# Shaping a minibinder against GspS-beta

The target is the type II secretion system pilot lipoprotein GspS-beta, from an unclassified Vibrio.

Target sequence: MTSLTRYTLLSLIAVFLFGCSGNTDKQRQIEAIAQHRATTLSNSLPIEHGPLTIMQAKAVGNSVQLMMIYNGEAASSAQQLLEGSIRYYCNNSEVKANLVHGVIYNIKLRSPRGKLLAERVITENSCAKKAE

Starting binder sequence: PESAAELLARFRAAVRANDLPEIASYIDAYEYMVDRIEKDGAEPTDDEAAFFDEVLREYRRFRR

Predicted structure:
């Protein structure tokens, strides 16, 4: 009788642990992809594209956060350049693969003194909506 | 809490020492500070602005 009771208690604990890990494992995979992408990209920074420079990439949960610095003179051009960058990322094969896995990108465009000029979140769905 | 002047002095010391990993780590401090200032609706002080300029200049120089 004592052996059955012990196995029952162990089974209940194992079921709770296993059940909790299912959704957590998927989230951990997405977070690991985001972290790996942010780390890999950070090793190549800074990256300059005209007046835009990517200065930082970091993982925040499921997201790769990019900080871009706009070195141009006209603030009105900053949003237009960011929309062009979004188009570029939506068509990039590595970014598309990460979006399909559930990673998102958050792009913050700042002046050199740190003023936030624009911010955009890129998801698989938002890239589909950008197709006109 | 470390003032912007103290942070700037530490950064300048890292630049003088040519400590590339240490210098590169200050981009995280840059991002944290600009995000905080934006959330507070504030303007950077003179020391904060100097830190921002110097971090961006030095980081670009060491990363090409």
């Amino acid at each position: 009788m004592t052996s059955l009771t012990r196995y029952t208690l162990l089974s209940l604990i194992a079921v709770f642990l296993f059940g909790c890990s299912g959704n957590t494992d998927k989230q951990r995979q997405i977070e690991a992809i985001a972290q790996h992408r942010a780390t890999t990209l950070s090793n190549s920074l800074p990256i300059e594209h005209g007046p835009l420079t990517i200065m930082q990439a970091k993982a925040v949960g499921n997201s790769v956060q990019l900080m871009m610095i706009y070195n141009g003179e006209a603030a009105s051009s900053a949003q237009q350049l960011l929309e062009g960058s979004i188009r570029y990322y939506c068509n990039n094969s590595e970014v598309k693969a990460n979006l399909v896995h559930g990673v998102i990108y958050n792009i913050k465009l700042r002046s050199p003194r740190g003023k936030l000029l624009a911010e955009r979140v890129i998801t698989e769905n938002s890239c589909a909506k950008k197709a006109e | 809490p470390e003032s912007a002047a103290e942070l700037l002095a530490r950064f300048r010391a890292a630049v003088r020492a040519n400590d590339l990993p240490e210098i590169a780590s200050y981009i995280d401090a840059y991002e944290y500070m600009v995000d905080r200032i934006e959330k507070d609706g504030a303007e950077p002080t003179d020391d904060e602005a100097a830190f921002f300029d110097e971090v961006l200049r030095e980081y670009r120089r060491f990363r090409r």

Every structure and every change in binding described here is a computational prediction, not a measurement.

## Binder helices 2 and 3

The first variant carries I23P, in helix 2 of the binder, and its predicted binding is much weaker than that of the starting design. I23 has no lasting contact with the target, yet with proline there the binder cannot be docked reliably. Proline lacks the backbone NH that a helix uses for hydrogen bonding, so the damage is probably structural. The starting design remains the parent, the best design so far, on which each new variant is built.

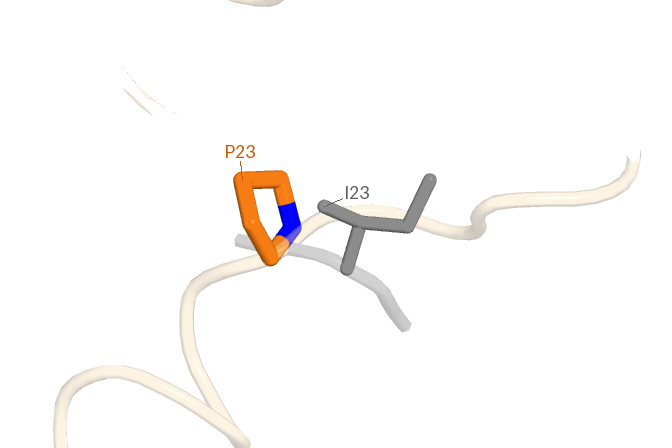
I23P, with no target residue near enough to draw; close-ups show the old side chain in gray, the new one in orange and target residues in blue. In every panel, a dashed line is a polar contact in that particular model; only those that persist from model to model count as bonds in the text.

Pairing F52D in helix 3 with R63Y in the loop after it gives a variant that scores far below the parent. In the parent, F52 lies against target R113, and R63 against target P46. The variant has no dependable bound structure. Aspartate might seem a natural partner for arginine, but it cannot offer the broad face of an aromatic ring. This pair alone does not tell us which mutation is responsible.

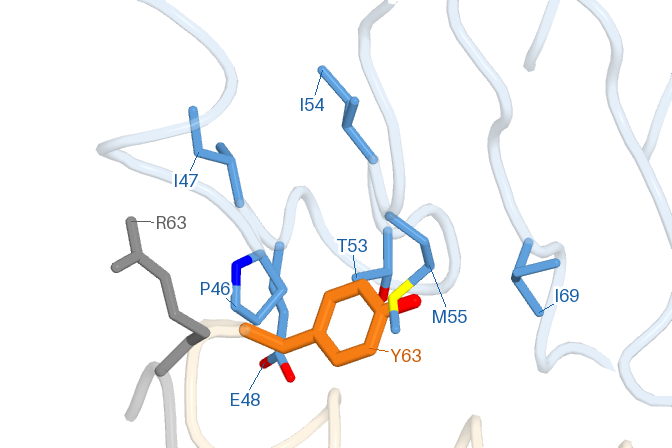
R63Y, overlaid on the parent's pose, with target residues including P46, E48 and M55.

Y30F in helix 2 and F52A in helix 3 are together predicted to impair binding severely. Binder Y30 normally rests on target M67 and I69 and hydrogen-bonds to the backbone of target P112. Phenylalanine keeps the ring but drops the hydroxyl, while alanine at 52 removes the ring that meets target R113. Either loss could explain why the binder's placement becomes uncertain.

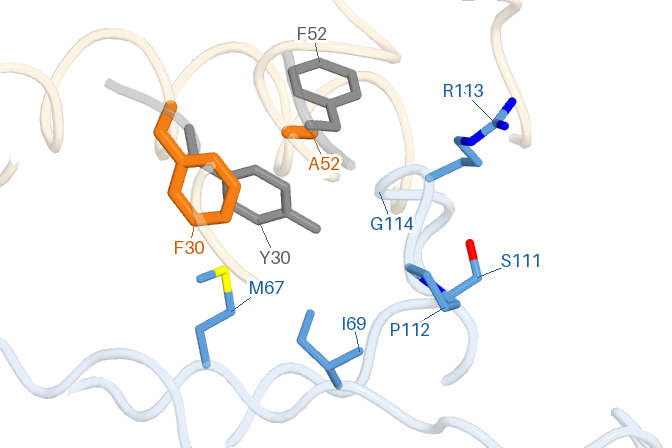
Y30F and F52A, overlaid on the parent's pose, with target M67, I69, P112 and R113.

The combination of E38V in helix 2 and Y59F in helix 3 is computed to be highly unfavorable. The parent's E38 forms a salt bridge with target R110 and touches target L116, and its Y59 sits against target P46 and M55. Valine cannot pair with a charge and is a poorer helix former, and phenylalanine gives up a hydroxyl. No trustworthy complex emerges, and the two effects cannot be separated.

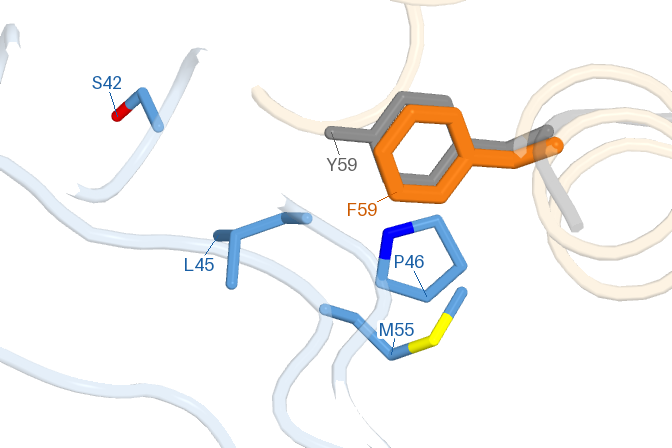
Y59F beside target S42, L45, P46 and M55.

With I27A alone, in helix 2, predicted binding is far weaker. Binder I27 nestles against target M55 and M67, whose flexible, nonpolar side chains suit a branched hydrocarbon. Once it is trimmed to a methyl group, the binder finds no well-defined position, which suggests that covering these methionines helps to anchor it.

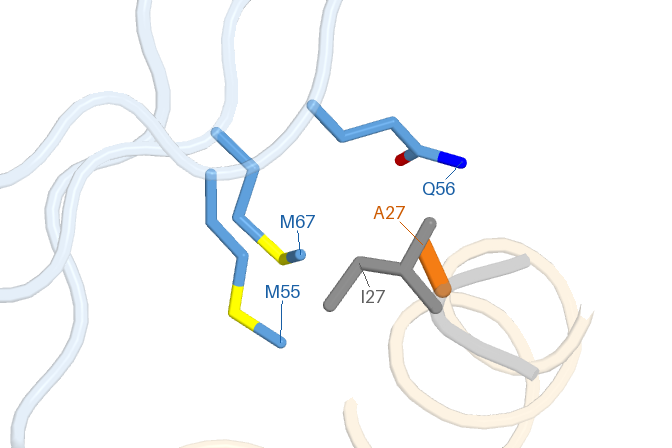
I27A with target M55, Q56 and M67.

## The binder's tail and target P46

R63Y, now on its own, underperforms the parent in silico. Tyrosine often stacks well on proline, but replacing the arginine that touches target P46 leaves the binding mode unresolved. The loss is smaller than with F52D and R63Y together, implying that F52D adds harm of its own.

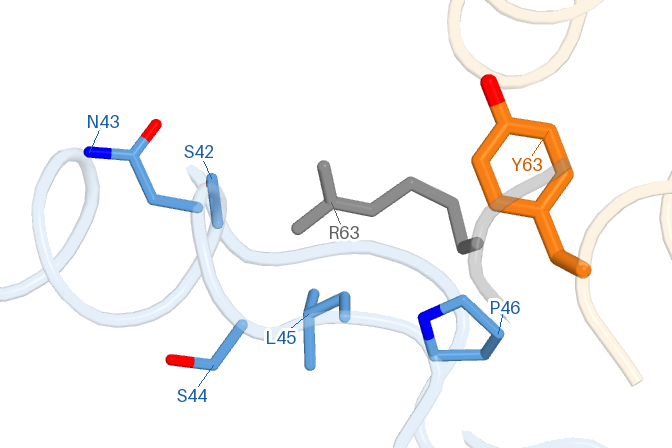
R63Y near the target stretch from S42 to P46.

A variant with A49E in helix 3 and R63S in the tail scores below the parent. Binder A49 simply touches target R113, whereas E49 forms a salt bridge with it, and S63 keeps the contact with target P46. However, binder D53 loses both its packing and its salt bridge with that same arginine. The new glutamate appears to replace an existing partner without adding one, although the serine may also contribute to the loss.

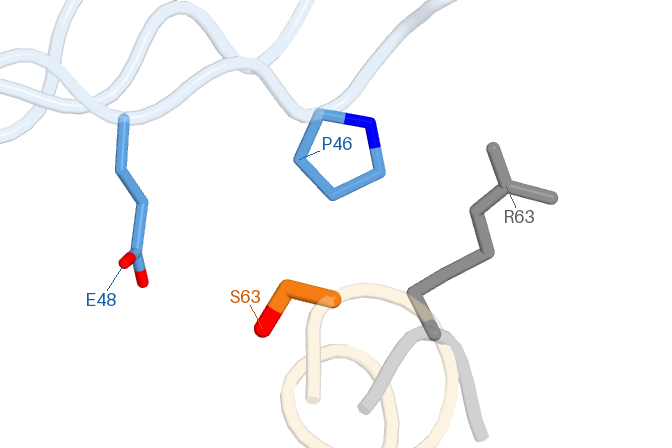
R63S with target P46 and E48, the parent overlaid on the variant's pose.

## Along the target's strands

E31Y, in helix 2, is predicted to impair binding greatly. In the parent, E31 engages four target residues: it lies against Q56 and M67, pairs with the charge of K58 and hydrogen-bonds to Q65. Tyrosine is neutral and much bulkier, and the variant cannot be placed with confidence. The ring may fit poorly here, but this variant does not distinguish added bulk from lost charge.

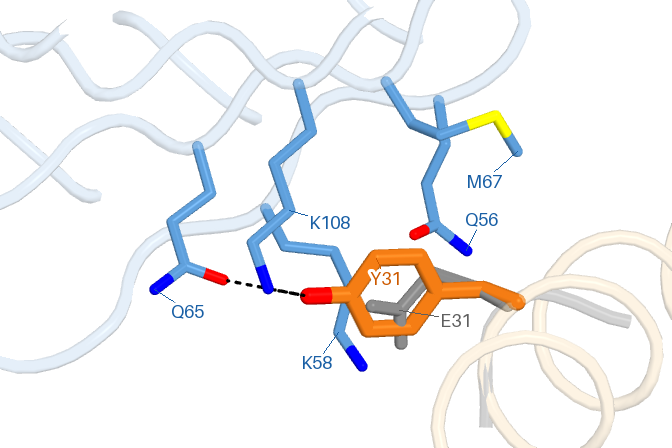
E31Y among target Q56, K58, Q65, M67 and K108.

One helical turn along, D35Q is computed to be unfavorable. Binder D35 makes salt bridges with both K108 and R110 of the target, while glutamine only grazes them. Binder D53 also stops packing against target R113. A neutral amide seems a poor substitute for a carboxylate beside two positive charges.

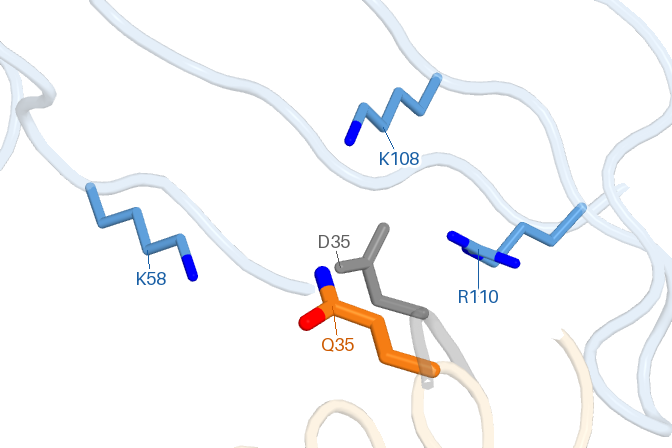
D35Q with target K58, K108 and R110.

When I27P is combined with D35E, predicted binding is weaker. Proline replaces the isoleucine that covers target M55 and M67 and may distort helix 2. Glutamate keeps the charge that suits target K108 and R110, on a longer side chain. The modelled complex is too uncertain to show whether those salt bridges survive, or why the loss is milder than with I27A.

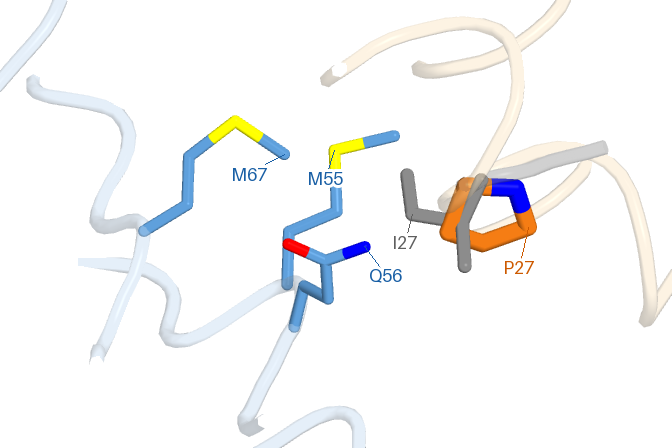
I27P beside target M55, Q56 and M67.

I27P together with E31A scores far below the parent. This variant gives up the isoleucine on the target's methionines as well as the carboxylate that reaches target K58 and Q65, and it has no reliable docked arrangement. With a proline in the helix at the same time, it says little about alanine at 31 itself.

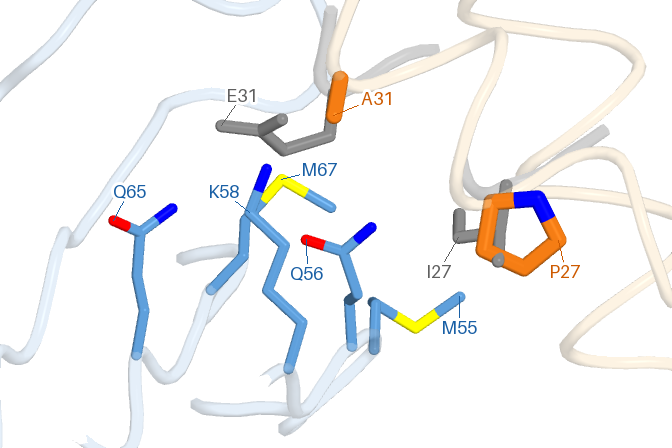
E31A and I27P, overlaid on the parent's pose, with target M55, Q56, K58, Q65 and M67.

## Around the target's loops

F52K with R63E underperforms by a wide margin in silico. Lysine puts a positive charge where the phenyl ring meets target R113, and glutamate reverses the charge of the residue on target P46, not far from target E48. Repulsion is plausible at both sites, though there is no credible bound structure to confirm it. Aspartate, alanine and lysine at 52 have each accompanied a large predicted loss, always alongside a second mutation.

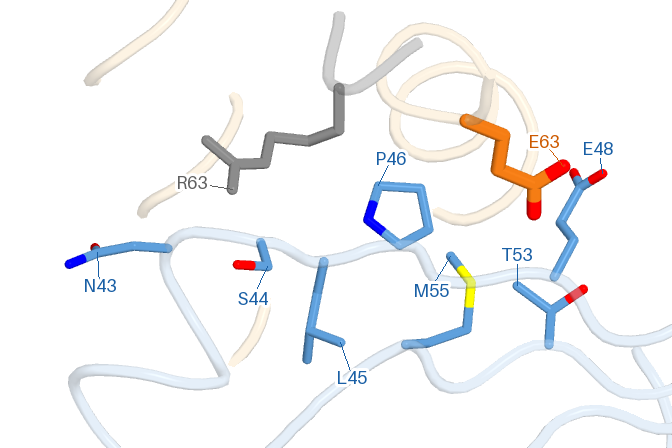
R63E, overlaid on the parent's pose, with target residues including S44, P46 and E48.

A24R, in helix 2, is predicted to improve binding. Alanine makes no persistent contact with the target, whereas arginine reaches the backbone of target S42 and L45 and hydrogen-bonds to both. Its long side chain ends in several hydrogen-bond donors, well suited to the carbonyls exposed where a helix gives way to a loop. The gain probably comes from putting an idle position to use. This variant becomes the parent.

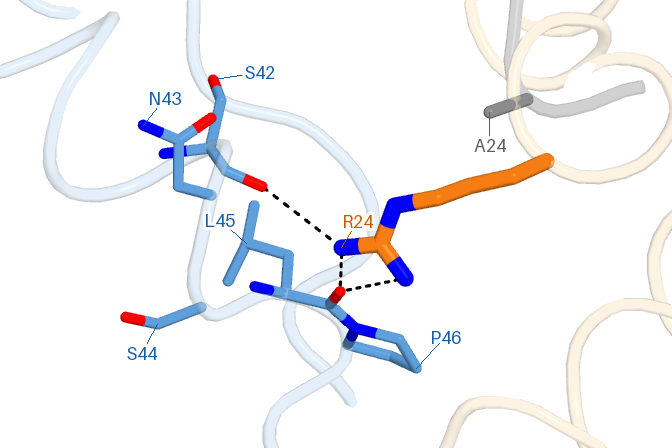
A24R with target S42, N43, S44, L45 and P46.

Adding E31A in helix 2 and L56F in helix 3 produces a variant that outperforms the A24R parent in silico. Binder L56 touches target I69 and P112, and the larger F56 keeps both while extending to target M55 and N71. A31 retains the contact with target M67 but gives up target Q56 and the salt bridge with target K58. Elsewhere, binder E38 gains a salt bridge with target K108, and binder R64 gains a backbone-to-backbone hydrogen bond with target E48.

Fuller coverage of the nonpolar surface may outweigh the lost charge pair, but neither mutation is tested alone. The charge at 31 is dispensable in this setting, which hints that bulk is part of the trouble with E31Y. Both mutations join A24R in the new parent.

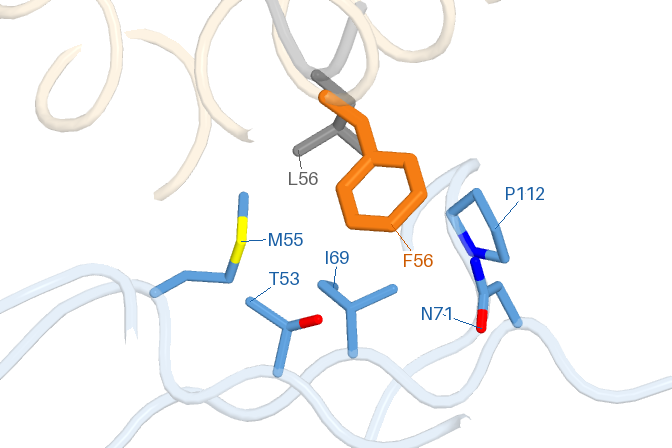
L56F with target T53, M55, I69, N71 and P112.

## Helix 2 and the target's methionines

On this parent, I23P with F51I in helix 3 is computed to be strongly unfavorable. Neither original residue has a stable contact with the target. In the variant, P23 just brushes target P46 and I51 still has no steady partner, yet the whole binder shifts. Binder I27, Y30 and V34 pick up contacts with target P46, M55 and M67, respectively. In exchange, the hydrogen bonds from binder R24 to target L45 and from binder D28 to target Q56 disappear, and binder A31 leaves target M67. Given the result for I23P alone, a distorted helix 2 is the likely cause.

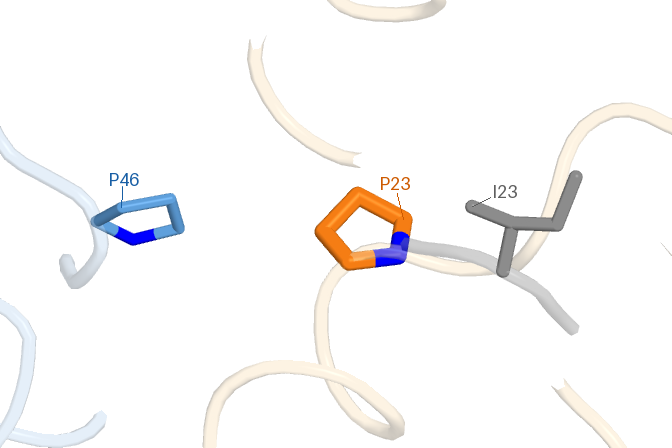
I23P near target P46, the parent overlaid on the variant's pose.

I27A, repeated on the current parent, makes predicted binding weaker. Where isoleucine covers target M55 and M67, alanine scarcely reaches M55. Binder Y30 now leans on that methionine and hydrogen-bonds to the backbone of target S111, and binder F56 meets target T53. Meanwhile, binder E38 loses target L116, and binder D53 loses its hold on target R113. The penalty is smaller than in the starting design, perhaps because the mutations carried forward help to keep the binder seated.

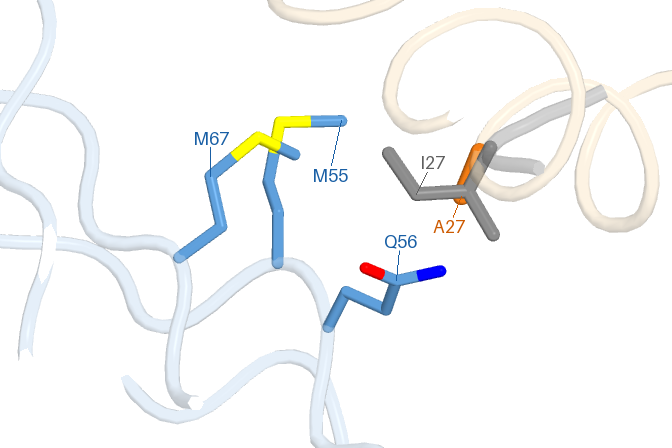
I27A facing target M55, Q56 and M67.

I27A paired with I37L, also in helix 2, scores below the parent. A27 keeps none of the isoleucine's steady contacts, and position 37 has none before or after. Binder V34 gains a contact with target M67, binder D35 a salt bridge with target K58, and binder E38 packing against target K108. However, binder D28 loses its hydrogen bond to target Q56, and binder Y30 loses both target I69 and its bond to the target P112 backbone. The new contacts do not appear to make up for the missing isoleucine, and the parent is kept.

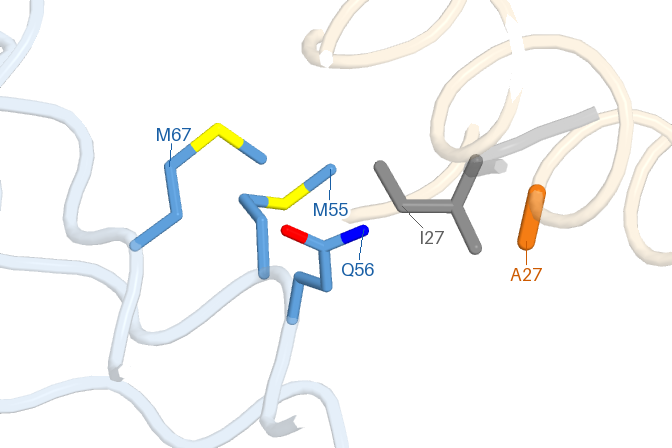
I27A in the variant that also carries I37L, with target M55, Q56 and M67.

## The whole interface

The best design carries A24R, E31A and L56F. Its predicted binding is much stronger than that of the starting design, and its interface is modelled with confidence.

Final binder sequence: PESAAELLARFRAAVRANDLPEIRSYIDAYAYMVDRIEKDGAEPTDDEAAFFDEVFREYRRFRR

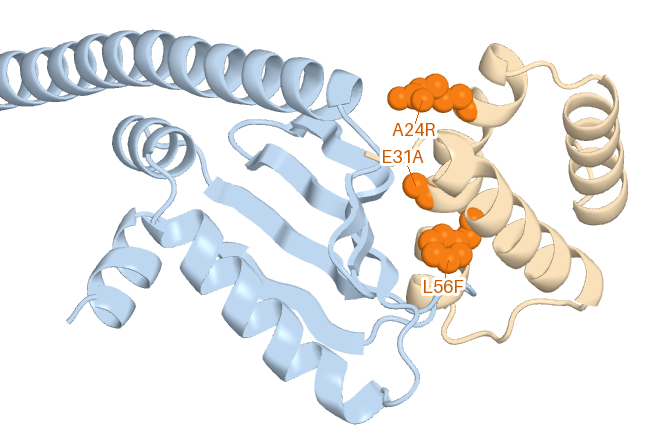
The final complex, with the target in pale blue, the binder in pale orange and the side chains that differ from the start as orange spheres.

The predictions favor a binder that covers the target's nonpolar patch of M55, M67 and I69, along with its nearby P46 and P112. Binder I27, Y30, F56 and Y59 do most of this with branched or aromatic side chains. The evidence is most direct for I27, where alanine is unfavorable in two different parents. A small alanine serves at 31, at least alongside F56.

Around this patch, the predictions favor complementary polar groups. Acidic residues at binder positions 35 and 38 pair with target K108 and R110, while target R113 is met by an aromatic ring at 52 and a carboxylate at 53. Binder D28 hydrogen-bonds to target Q56, and an arginine at 24 reaches the target backbone at L45. At the binder's C-terminal end, R60 and R63 form salt bridges with target E48 in the final model, and the backbone of R64 bonds to that of target P46 and E48.

The same predictions argue against proline in helix 2, even at a position with no steady target contact. They also disfavor shrinking I27, neutralizing D35 and placing tyrosine at 31 or 63. On the less direct evidence of paired mutations, they favor keeping the ring at 52 and avoiding a second acid that competes with binder D53 for target R113.